# Side-chain changes in a minibinder against a NUDIX hydrolase

The target was a NUDIX hydrolase from a Chloroflexota bacterium.

Target sequence: MTEIDDLTPVATGNVVWGVTPLWLSCFLTGLHPPLELIVSVRAVLTAPNGGIFVFDDNGPHVLPGGRREGPEPLLDTLIREIGEEVGCSIDGPPRPLGFFELRNDGPRPEGHPYPYPRNYHVVFKATAGPVTRAPVDPNVHNGRFVSRDEALAMDLPWDERVFLEASSRERT

Starting binder sequence: MDAADAAGADLFELFDEVFDIARRDFEAAVAEGGDDFDLDELIDYSYDQFAARYPDVSEDLLAVVYEYFRWFLRYLRRERRQ

Modelled complex:
């Protein structure tokens, strides 16, 4: 594959996405997965005052973002998804934090659009511009900016916590 | 460290360089003629300058760098028009 095959993840574990059991591995690296295997773009989204965007989807989450549409450039995906989920633009260039890998050790799913046996979700740190409209994504509930301490106190998915903690190494 | 010697360079090492190049080239184009330049030509110019400076960066990483130049220069134009 590529140099990413030799990387050591900072965290790994079993997860279930929908009904599919997967092995999730988090990487805090500037190495980049092959573009054709990147299915999703997400961010830790910060308000200019340092607040962290959080939302509810069967528990608290801190990684807004979503699927690429075909060959959509990564940052265009991020801008579109944040606009839909939060109602804001992105202020300044998003900074890479790393990615996570989902590995499916089961049989290849029929008709599934994602690469098999693994796909990648890249994660940025981004600063929200002004919230100018209501979000339109029905899957993002109770979206709001909270303090970093409040976000860290939530019962976040372990993989999302990895990237939230990594984002604190950057300047405001 | 010279990118010619760092064929395994990664996006953490190159991100600031790519954005700095994009910003400088954009500001120079604006200084020469305001909004009177072809953005696609500027994207290709900035990418070509990067590739010449870092000849040993892998082709896979160069493809990603091209996407980031395209995005950064489009972003800078949008911000200027606001």
């Amino acid at each position: 594959m590529t140099e990413i095959d030799d990387l050591t993840p900072v965290a790994t574990g079993n997860v279930v996405w929908g009904v599919t059991p997967l092995w999730l591995s988090c990487f805090l690296t500037g190495l980049h997965p092959p573009l054709e295997l990147i299915v999703s773009v997400r961010a830790v989204l910060t308000a200019p005052n340092g607040g962290i965007f959080v939302f509810d989807d069967n528990g608290p989450h801190v990684l807004p973002g979503g699927r690429r549409e075909g060959p959509e450039p990564l940052l265009d995906t991020l801008i579109r998804e944040i606009g839909e989920e939060v109602g804001c633009s992105i202020d300044g260039p998003p900074r890479p934090l790393g990615f996570f890998e989902l590995r499916n050790d089961g049989p290849r799913p029929e008709g599934h659009p994602y690469p098999y046996p693994r796909n990648y979700h890249v994660v940025f740190k981004a600063t929200a511009g002004p919230v100018t409209r209501a979000p339109v994504d029905p899957n993002v509930h109770n979206g709001r900016f909270v303090s970093r301490d409040e976000a860290l106190a939530m019962d976040l998915p372990w993989d999302e916590r990895v990237f939230l903690e990594a984002s604190s190494r950057e300047r405001t | 460290m010279d990118a010619a010697d760092a064929a395994g360079a990664d996006l953490f090492e190159l991100f600031d360089e790519v954005f700095d190049i994009a910003r400088r080239d954009f500001e120079a184009a604006v200084a020469e003629g305001g909004d009177d330049f072809d953005l696609d030509e500027l994207i290709d110019y900035s990418y070509d300058q990067f590739a010449a400076r870092y000849p040993d960066v892998s082709e896979d990483l160069l493809a990603v760098v091209y996407e980031y130049f395209r995005w950064f220069l489009r972003y800078l134009r949008r911000e200027r028009r606001q």

All structures and effects on binding were predicted by computation rather than measured.

## Round 1: D10N+F12Y+F15I

The D10N+F12Y+F15I variant was predicted to bind about as strongly as the starting design, which remained the current lead. Binder Y12 gained hydrogen bonds to the backbone of target T29 and L97 but stopped packing against L28 and L97. The smaller I15 lost phenylalanine's hold on the target's P93 to P96 stretch, and N10 left target L31. The new bonds may have offset the lost packing.

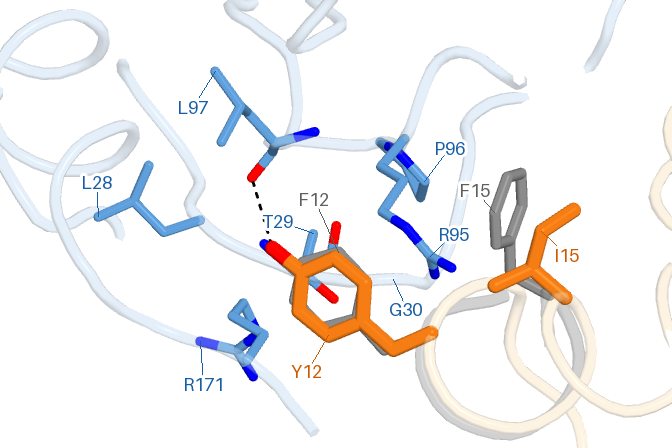
F12Y and F15I near target T29, R95, P96 and L97, with old side chains gray, new ones orange and target residues blue. Only one of the repeated predictions is pictured each time, with dashes for its possible hydrogen bonds; the text follows the consensus of the predictions, so the two can differ.

## Round 2: R53K+L61M+A63R

With R53K+L61M+A63R included, the binder was expected to outbind the current lead, and all three changes were kept. Two previously idle positions on its third helix now reached the target: M61 lay against target L31 and H32, and R63 against target L35. Their longer, flexible side chains probably widened the interface, while binder K53 made no lasting contact.

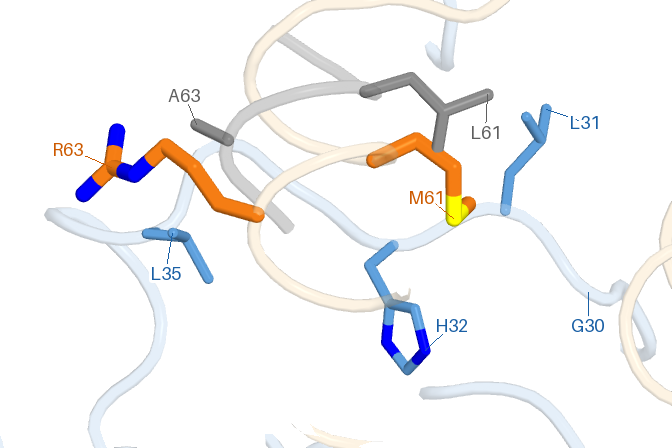
L61M and A63R beside target L31, H32 and L35.

## Round 3: L11Y+R63F+Y75T

Predicted binding went down with L11Y+R63F+Y75T, and the variant was dropped. The new rings at binder positions 11 and 63 merely kept existing partners. Y75 had packed against and hydrogen-bonded to target D91 and G92, whereas the short threonine reached neither, making it the likeliest cause.

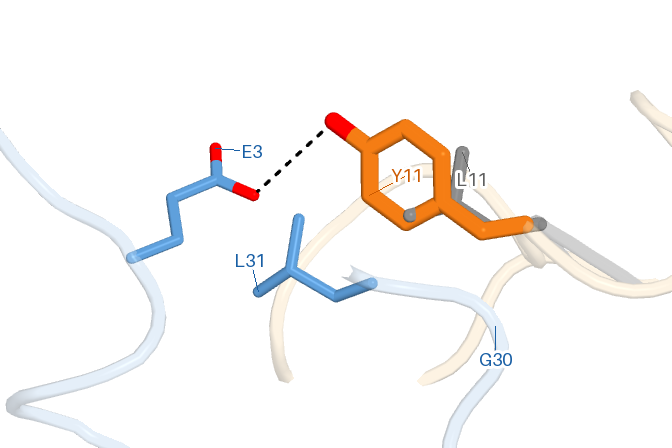
L11Y beside target E3, G30 and L31.

## Round 4: D10N+L11H+E67K

The modelled interaction of D10N+L11H+E67K was far weaker than that of the current lead, which stood. The variant could not be placed reliably, so its contacts offered no explanation. Previously, binder D10 had been free, L11 had covered target G30 and L31, and E67 had hydrogen-bonded to the backbone of target L74. Lysine cannot accept a hydrogen bond as glutamate does, which may have contributed.

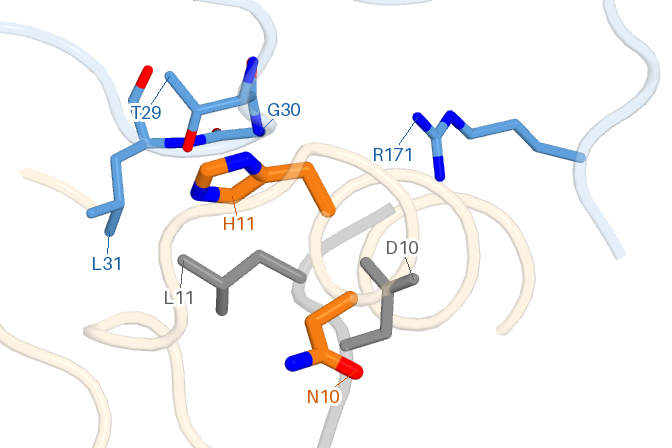
L11H and D10N, laid onto the earlier design's pose, near target T29, G30 and L31.

## Round 5: A7G+L11A+F12W+D60Q

The A7G+L11A+F12W+D60Q variant was computed to bind more strongly and became the current lead. Binder W12 kept most of phenylalanine's packing and added hydrogen bonds to the backbone of target T29 and P96. Where D60 had only grazed target P34, Q60 rested on it and bonded to the backbone of target H32. Either gain could have helped. A11 still met target G30 and L31, G7 stayed clear, and the binder's unchanged D10 engaged target T29 and G30.

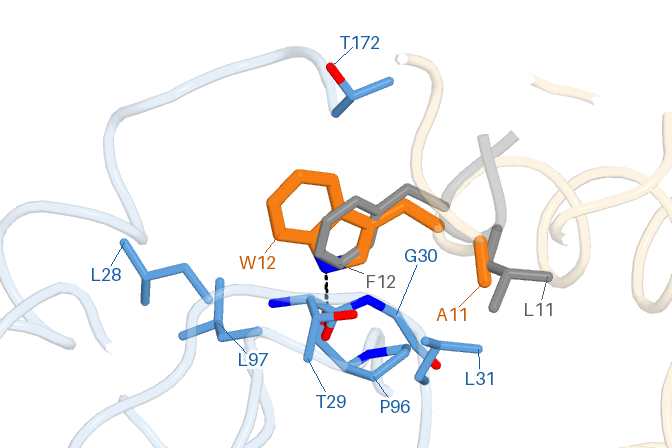
F12W and L11A among target L28, T29, G30, L31 and P96.

## Round 6: D10T+W12Y+Y75R

Carrying D10T+W12Y+Y75R, the binder was predicted to underperform the current lead and was set aside. T10 lost the bonds to target T29 and G30, and Y12 no longer covered target L28 and P96. Despite its positive charge, R75 formed no salt bridge with target D91, trading tyrosine's contacts for a bond to the backbone of target I90.

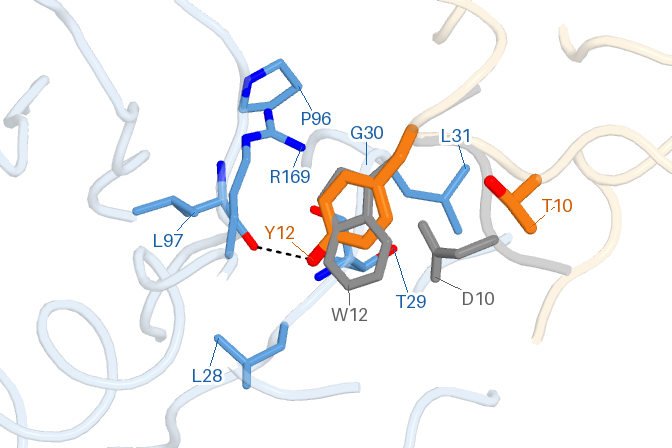
W12Y and D10T near target L28, T29, G30, P96 and L97.

## Round 7: E13D+F15L+V64I+Y68T

Computed binding fell with E13D+F15L+V64I+Y68T, so none was retained. Binder Y68 had hydrogen-bonded to target H32 and nestled against H32, L75 and F124; threonine only brushed L75. L15 also withdrew from target G30 and H32, while I64 kept valine's partners. Removing both rings apparently outweighed a new salt bridge from D13 to target R171.

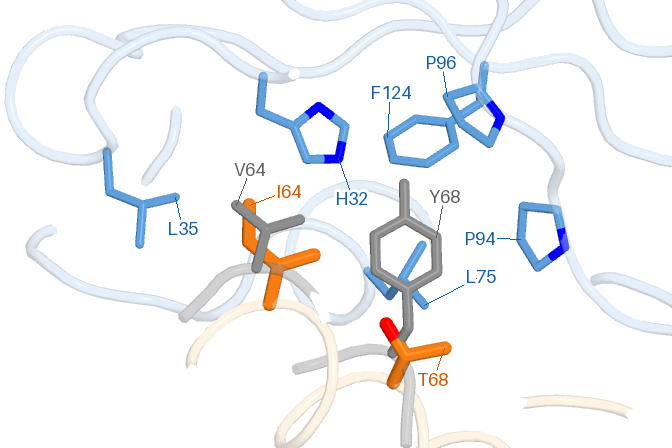
Y68T and V64I near target H32, L35, L75 and F124.

## Round 8: F15Y+D16R+Y68G+Y75F

The predicted interaction lost much of its strength with F15Y+D16R+Y68G+Y75F, and the variant was discarded. No dependable binding geometry emerged, leaving the cause uncertain. Judging from the current lead, D16R turned a salt-bridge partner of target R95 into a like charge, Y68G removed the ring beside target H32, and Y75F removed a hydroxyl near target D91.

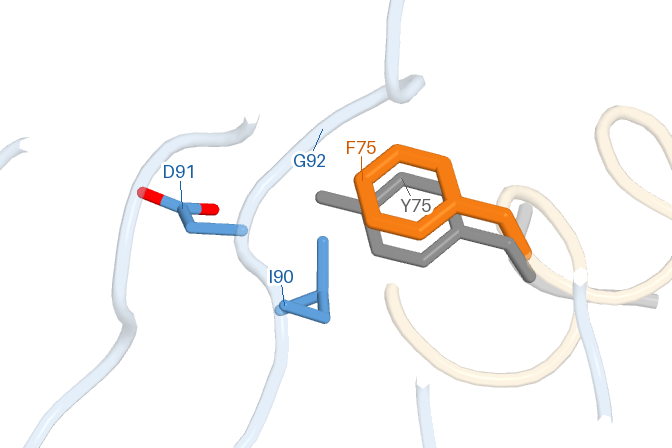
Y75F, laid onto the earlier design's pose, beside target I90, D91 and G92.

## Round 9: F15W+D16A+S58A

The F15W+D16A+S58A variant was predicted to bind less strongly than the current lead and was not adopted. W15 preserved the old packing and added a bond to the backbone of target G30. The alanines, however, erased D16's salt bridge with target R95 and S58's hydrogen bond with target E3, and binder D10 disengaged. These polar losses plausibly dominated.

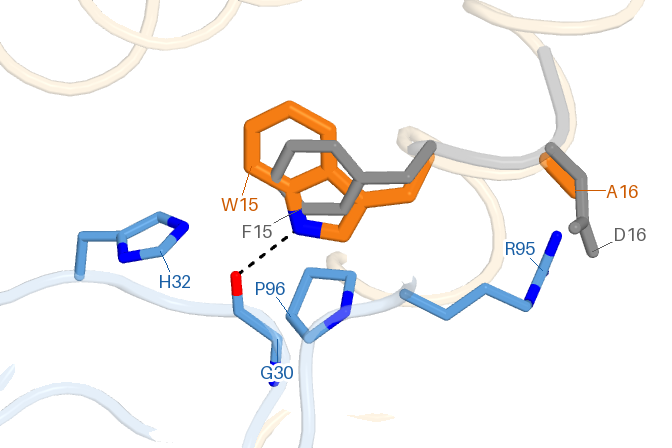
F15W and D16A beside target G30, H32, R95 and P96.

## Round 10: A11L+F19Y+R63A

With A11L+F19Y+R63A, the binder was expected to fall far behind the current lead, which was retained. A63 lost the salt bridge that arginine had by then formed with target E36, and Y19 lost phenylalanine's contacts with target P93 and R95. Binder L11 moved from target L31 to P96, and binder F15 from target H32 to P94 and R95. This resembled the starting interface, suggesting that the whole binder had slipped back.

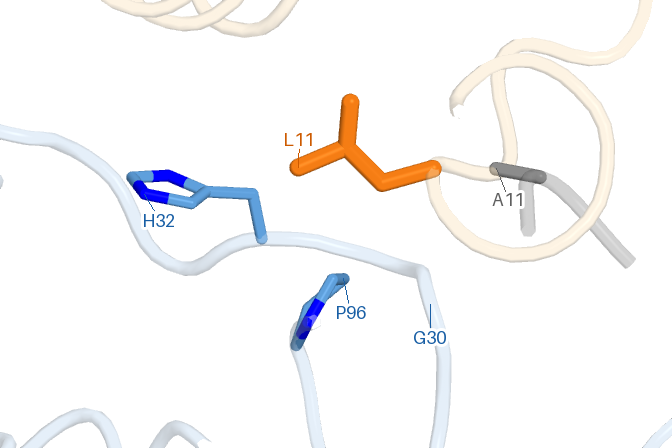
A11L near target G30, H32 and P96, with the old binder laid onto the new pose.

## Round 11: F19Y+A52E+F72Y

Predicted binding went up with F19Y+A52E+F72Y, making this the current lead. With binder A11 and R63 in place, Y19 now stayed on target P93 and hydrogen-bonded to the backbone of P94, so its value appeared to depend on context. Y72 kept phenylalanine's contact with target P93, and E52 lay outside the interface. Binder D10 lost its bonds here too, suggesting that they were dispensable.

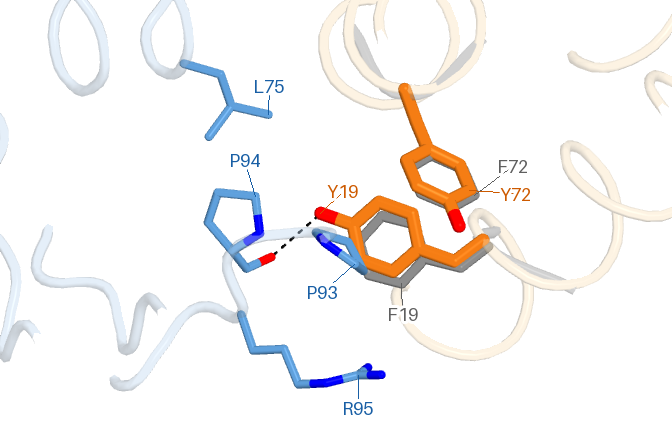
F19Y and F72Y near target L75, P93, P94 and R95.

## Round 12: W12Y+D16Y+W71L

The modelled interaction weakened sharply with W12Y+D16Y+W71L, and the changes were abandoned. Y12 again uncovered target L28 and P96. Y16 lay against target R95 and R171 but, being neutral, could not replace aspartate's salt bridges to them. L71 kept target L75 and P94 while losing I79 and P93, probably because leucine could not span the patch as tryptophan had. New contacts elsewhere did not compensate.

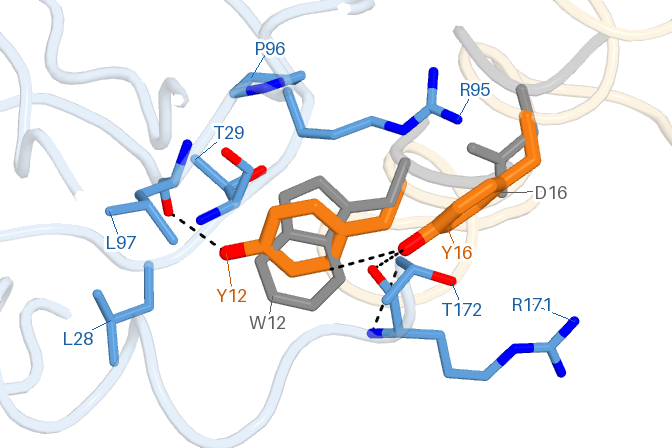
W12Y and D16Y near target L28, R95, P96 and R171.

## Round 13: A11S+V64F+E67I

The A11S+V64F+E67I variant was computed to bind less strongly, leaving the current lead in place. S11 added hydrogen bonds along target T29 to L31, and F64 extended to target I38 and L74. However, nonpolar I67 lost glutamate's bond to the backbone of target L74, and binder W12 stopped packing against target P96. These losses seemingly mattered more than the additions.

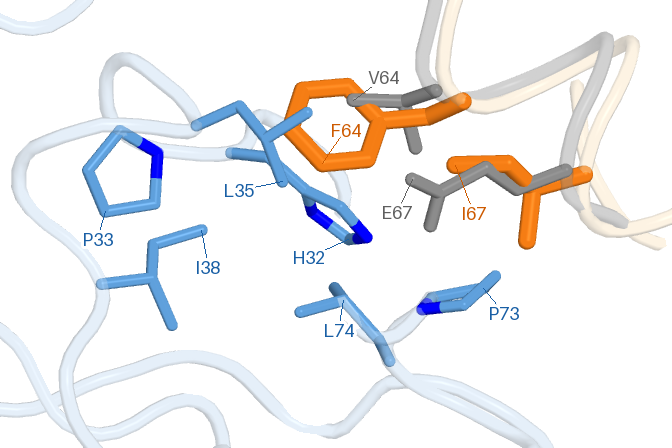
V64F and E67I near target H32, L35, I38, P73 and L74.

## Round 14: W12Y+F15I+M61V+R63A

A binder bearing W12Y+F15I+M61V+R63A was predicted to trail the current lead and was not kept. Every change shrank a side chain and shed contacts: Y12 with target L28 and P96, I15 with target H32, V61 with target L31 and H32, and A63 with target L35 and E36. Their individual costs could not be separated.

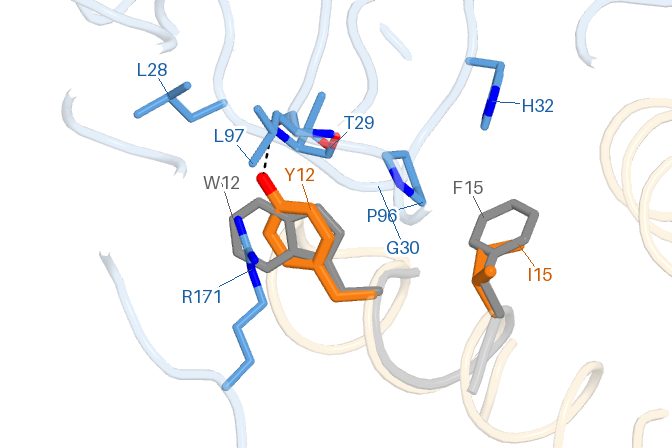
W12Y and F15I near target L28, T29, H32 and P96.

## Round 15: W12F+Y47F+Q60D+R63A

Computed binding declined with W12F+Y47F+Q60D+R63A, and the current lead stood. F12 packed broadly but lacked W12's bonds to the target backbone. The shorter D60 lost its backbone partner, target H32, and A63 gave up the salt bridge with target E36. As binder position 47 remained out of contact, lost polar interactions were the likely explanation.

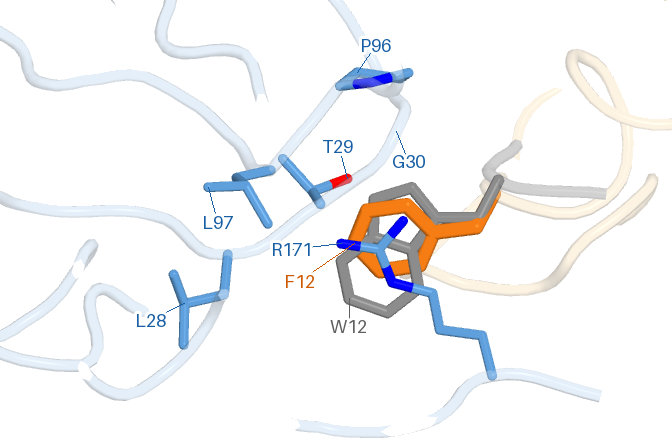
W12F among target L28, T29, G30, P96 and L97.

## Round 16: A11H+W12F+Y19R+R70F

The predicted interaction of A11H+W12F+Y19R+R70F lost strength against the current lead, and the variant was dropped. H11 kept alanine's partners, but F12 lost its hydrogen bonds and its packing against target P96. R19 left target P93 and P94, which may suit a flat ring better than a flexible charged chain, and neutral F70 could not pair with target D76.

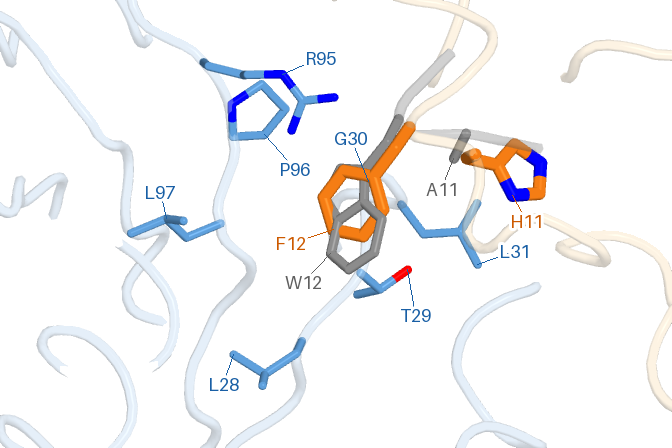
W12F and A11H near target T29, G30, L31 and P96.

## Round 17: I21D

The I21D variant was predicted to bind more strongly and became the current lead. Neither isoleucine nor aspartate at this first-helix position made a lasting target contact, and the only gain was packing between binder Y19 and target P94. An indirect effect on helix placement or charge was possible, but the contacts did not establish a cause.

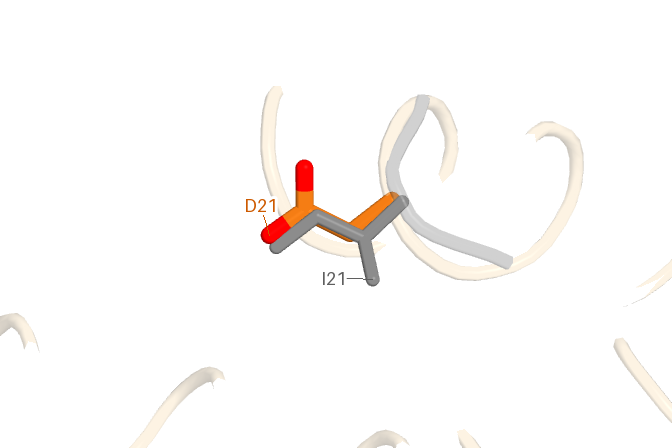
I21D, with no target residue close enough to be drawn.

## Round 18: F15Y+Q60L+Y68S

With F15Y+Q60L+Y68S, the binder was expected to fall far short of the current lead and was rejected. Y15 gained a hydrogen bond to target H32 and contact with F124, but the small S68 lost both those partners and scarcely reached target L75. L60 forfeited a bond to the backbone of target P33, and binder R63 parted from target E36. As in rounds 7 and 8, removing Y68 was a plausible cause, though never tested alone.

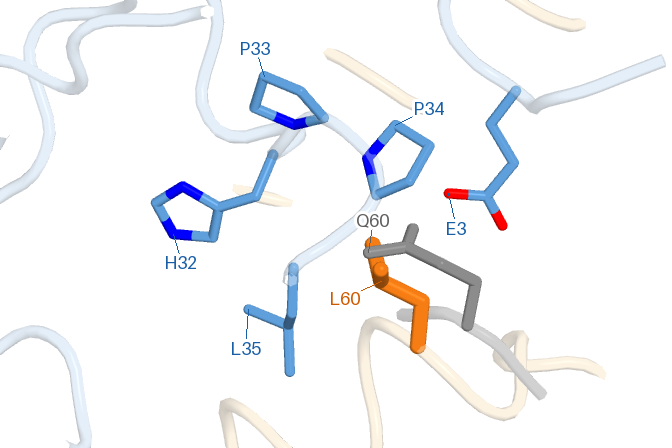
Q60L beside target H32, P33, P34 and L35.

## The final design and what the predictions favored

The best design came from round 17 and was predicted to bind far more strongly than the start. It carried A7G+L11A+F12W+F19Y+I21D+A52E+R53K+D60Q+L61M+A63R+F72Y.

Final binder sequence: MDAADAGGADAWELFDEVYDDARRDFEAAVAEGGDDFDLDELIDYSYDQFAEKYPDVSEQMLRVVYEYFRWYLRYLRRERRQ

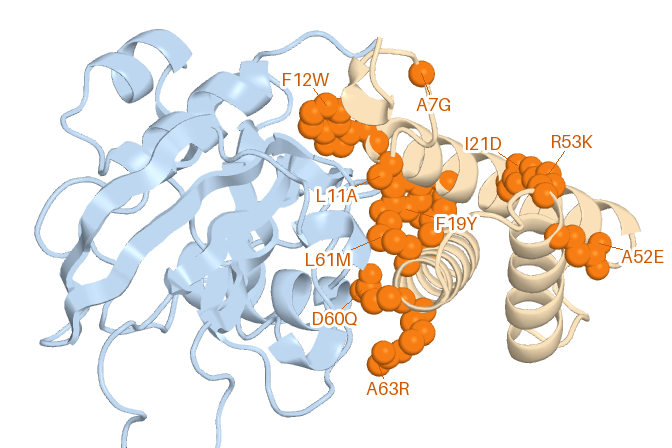
The final complex, with the target pale blue, the binder pale orange and side chains that differ from the start as orange spheres.

The binder's first and third helices carried the interface, although grouped changes left most individual preferences as inferences. On the first helix, the predictions favored a small A11 beside target G30, W12 for both packing and backbone hydrogen bonds around target T29 and P96, and rings at 15 and 19 against the target's prolines. On the third, they favored Y68 among target H32, L75 and F124, a broad W71 across target L75 to P94, and Y75 at target G92, with M61 and V64 supplying nonpolar contact near target H32.

Around this core they favored complementary charges, pairing binder D16, R63 and R70 with target R95, E36 and D76, respectively, and polar Q60 and E67 long enough to reach the target backbone. They generally disfavored combinations that shrank the central aromatic residues, removed these salt bridges or replaced backbone-bonding side chains with nonpolar ones, even when new contacts appeared elsewhere.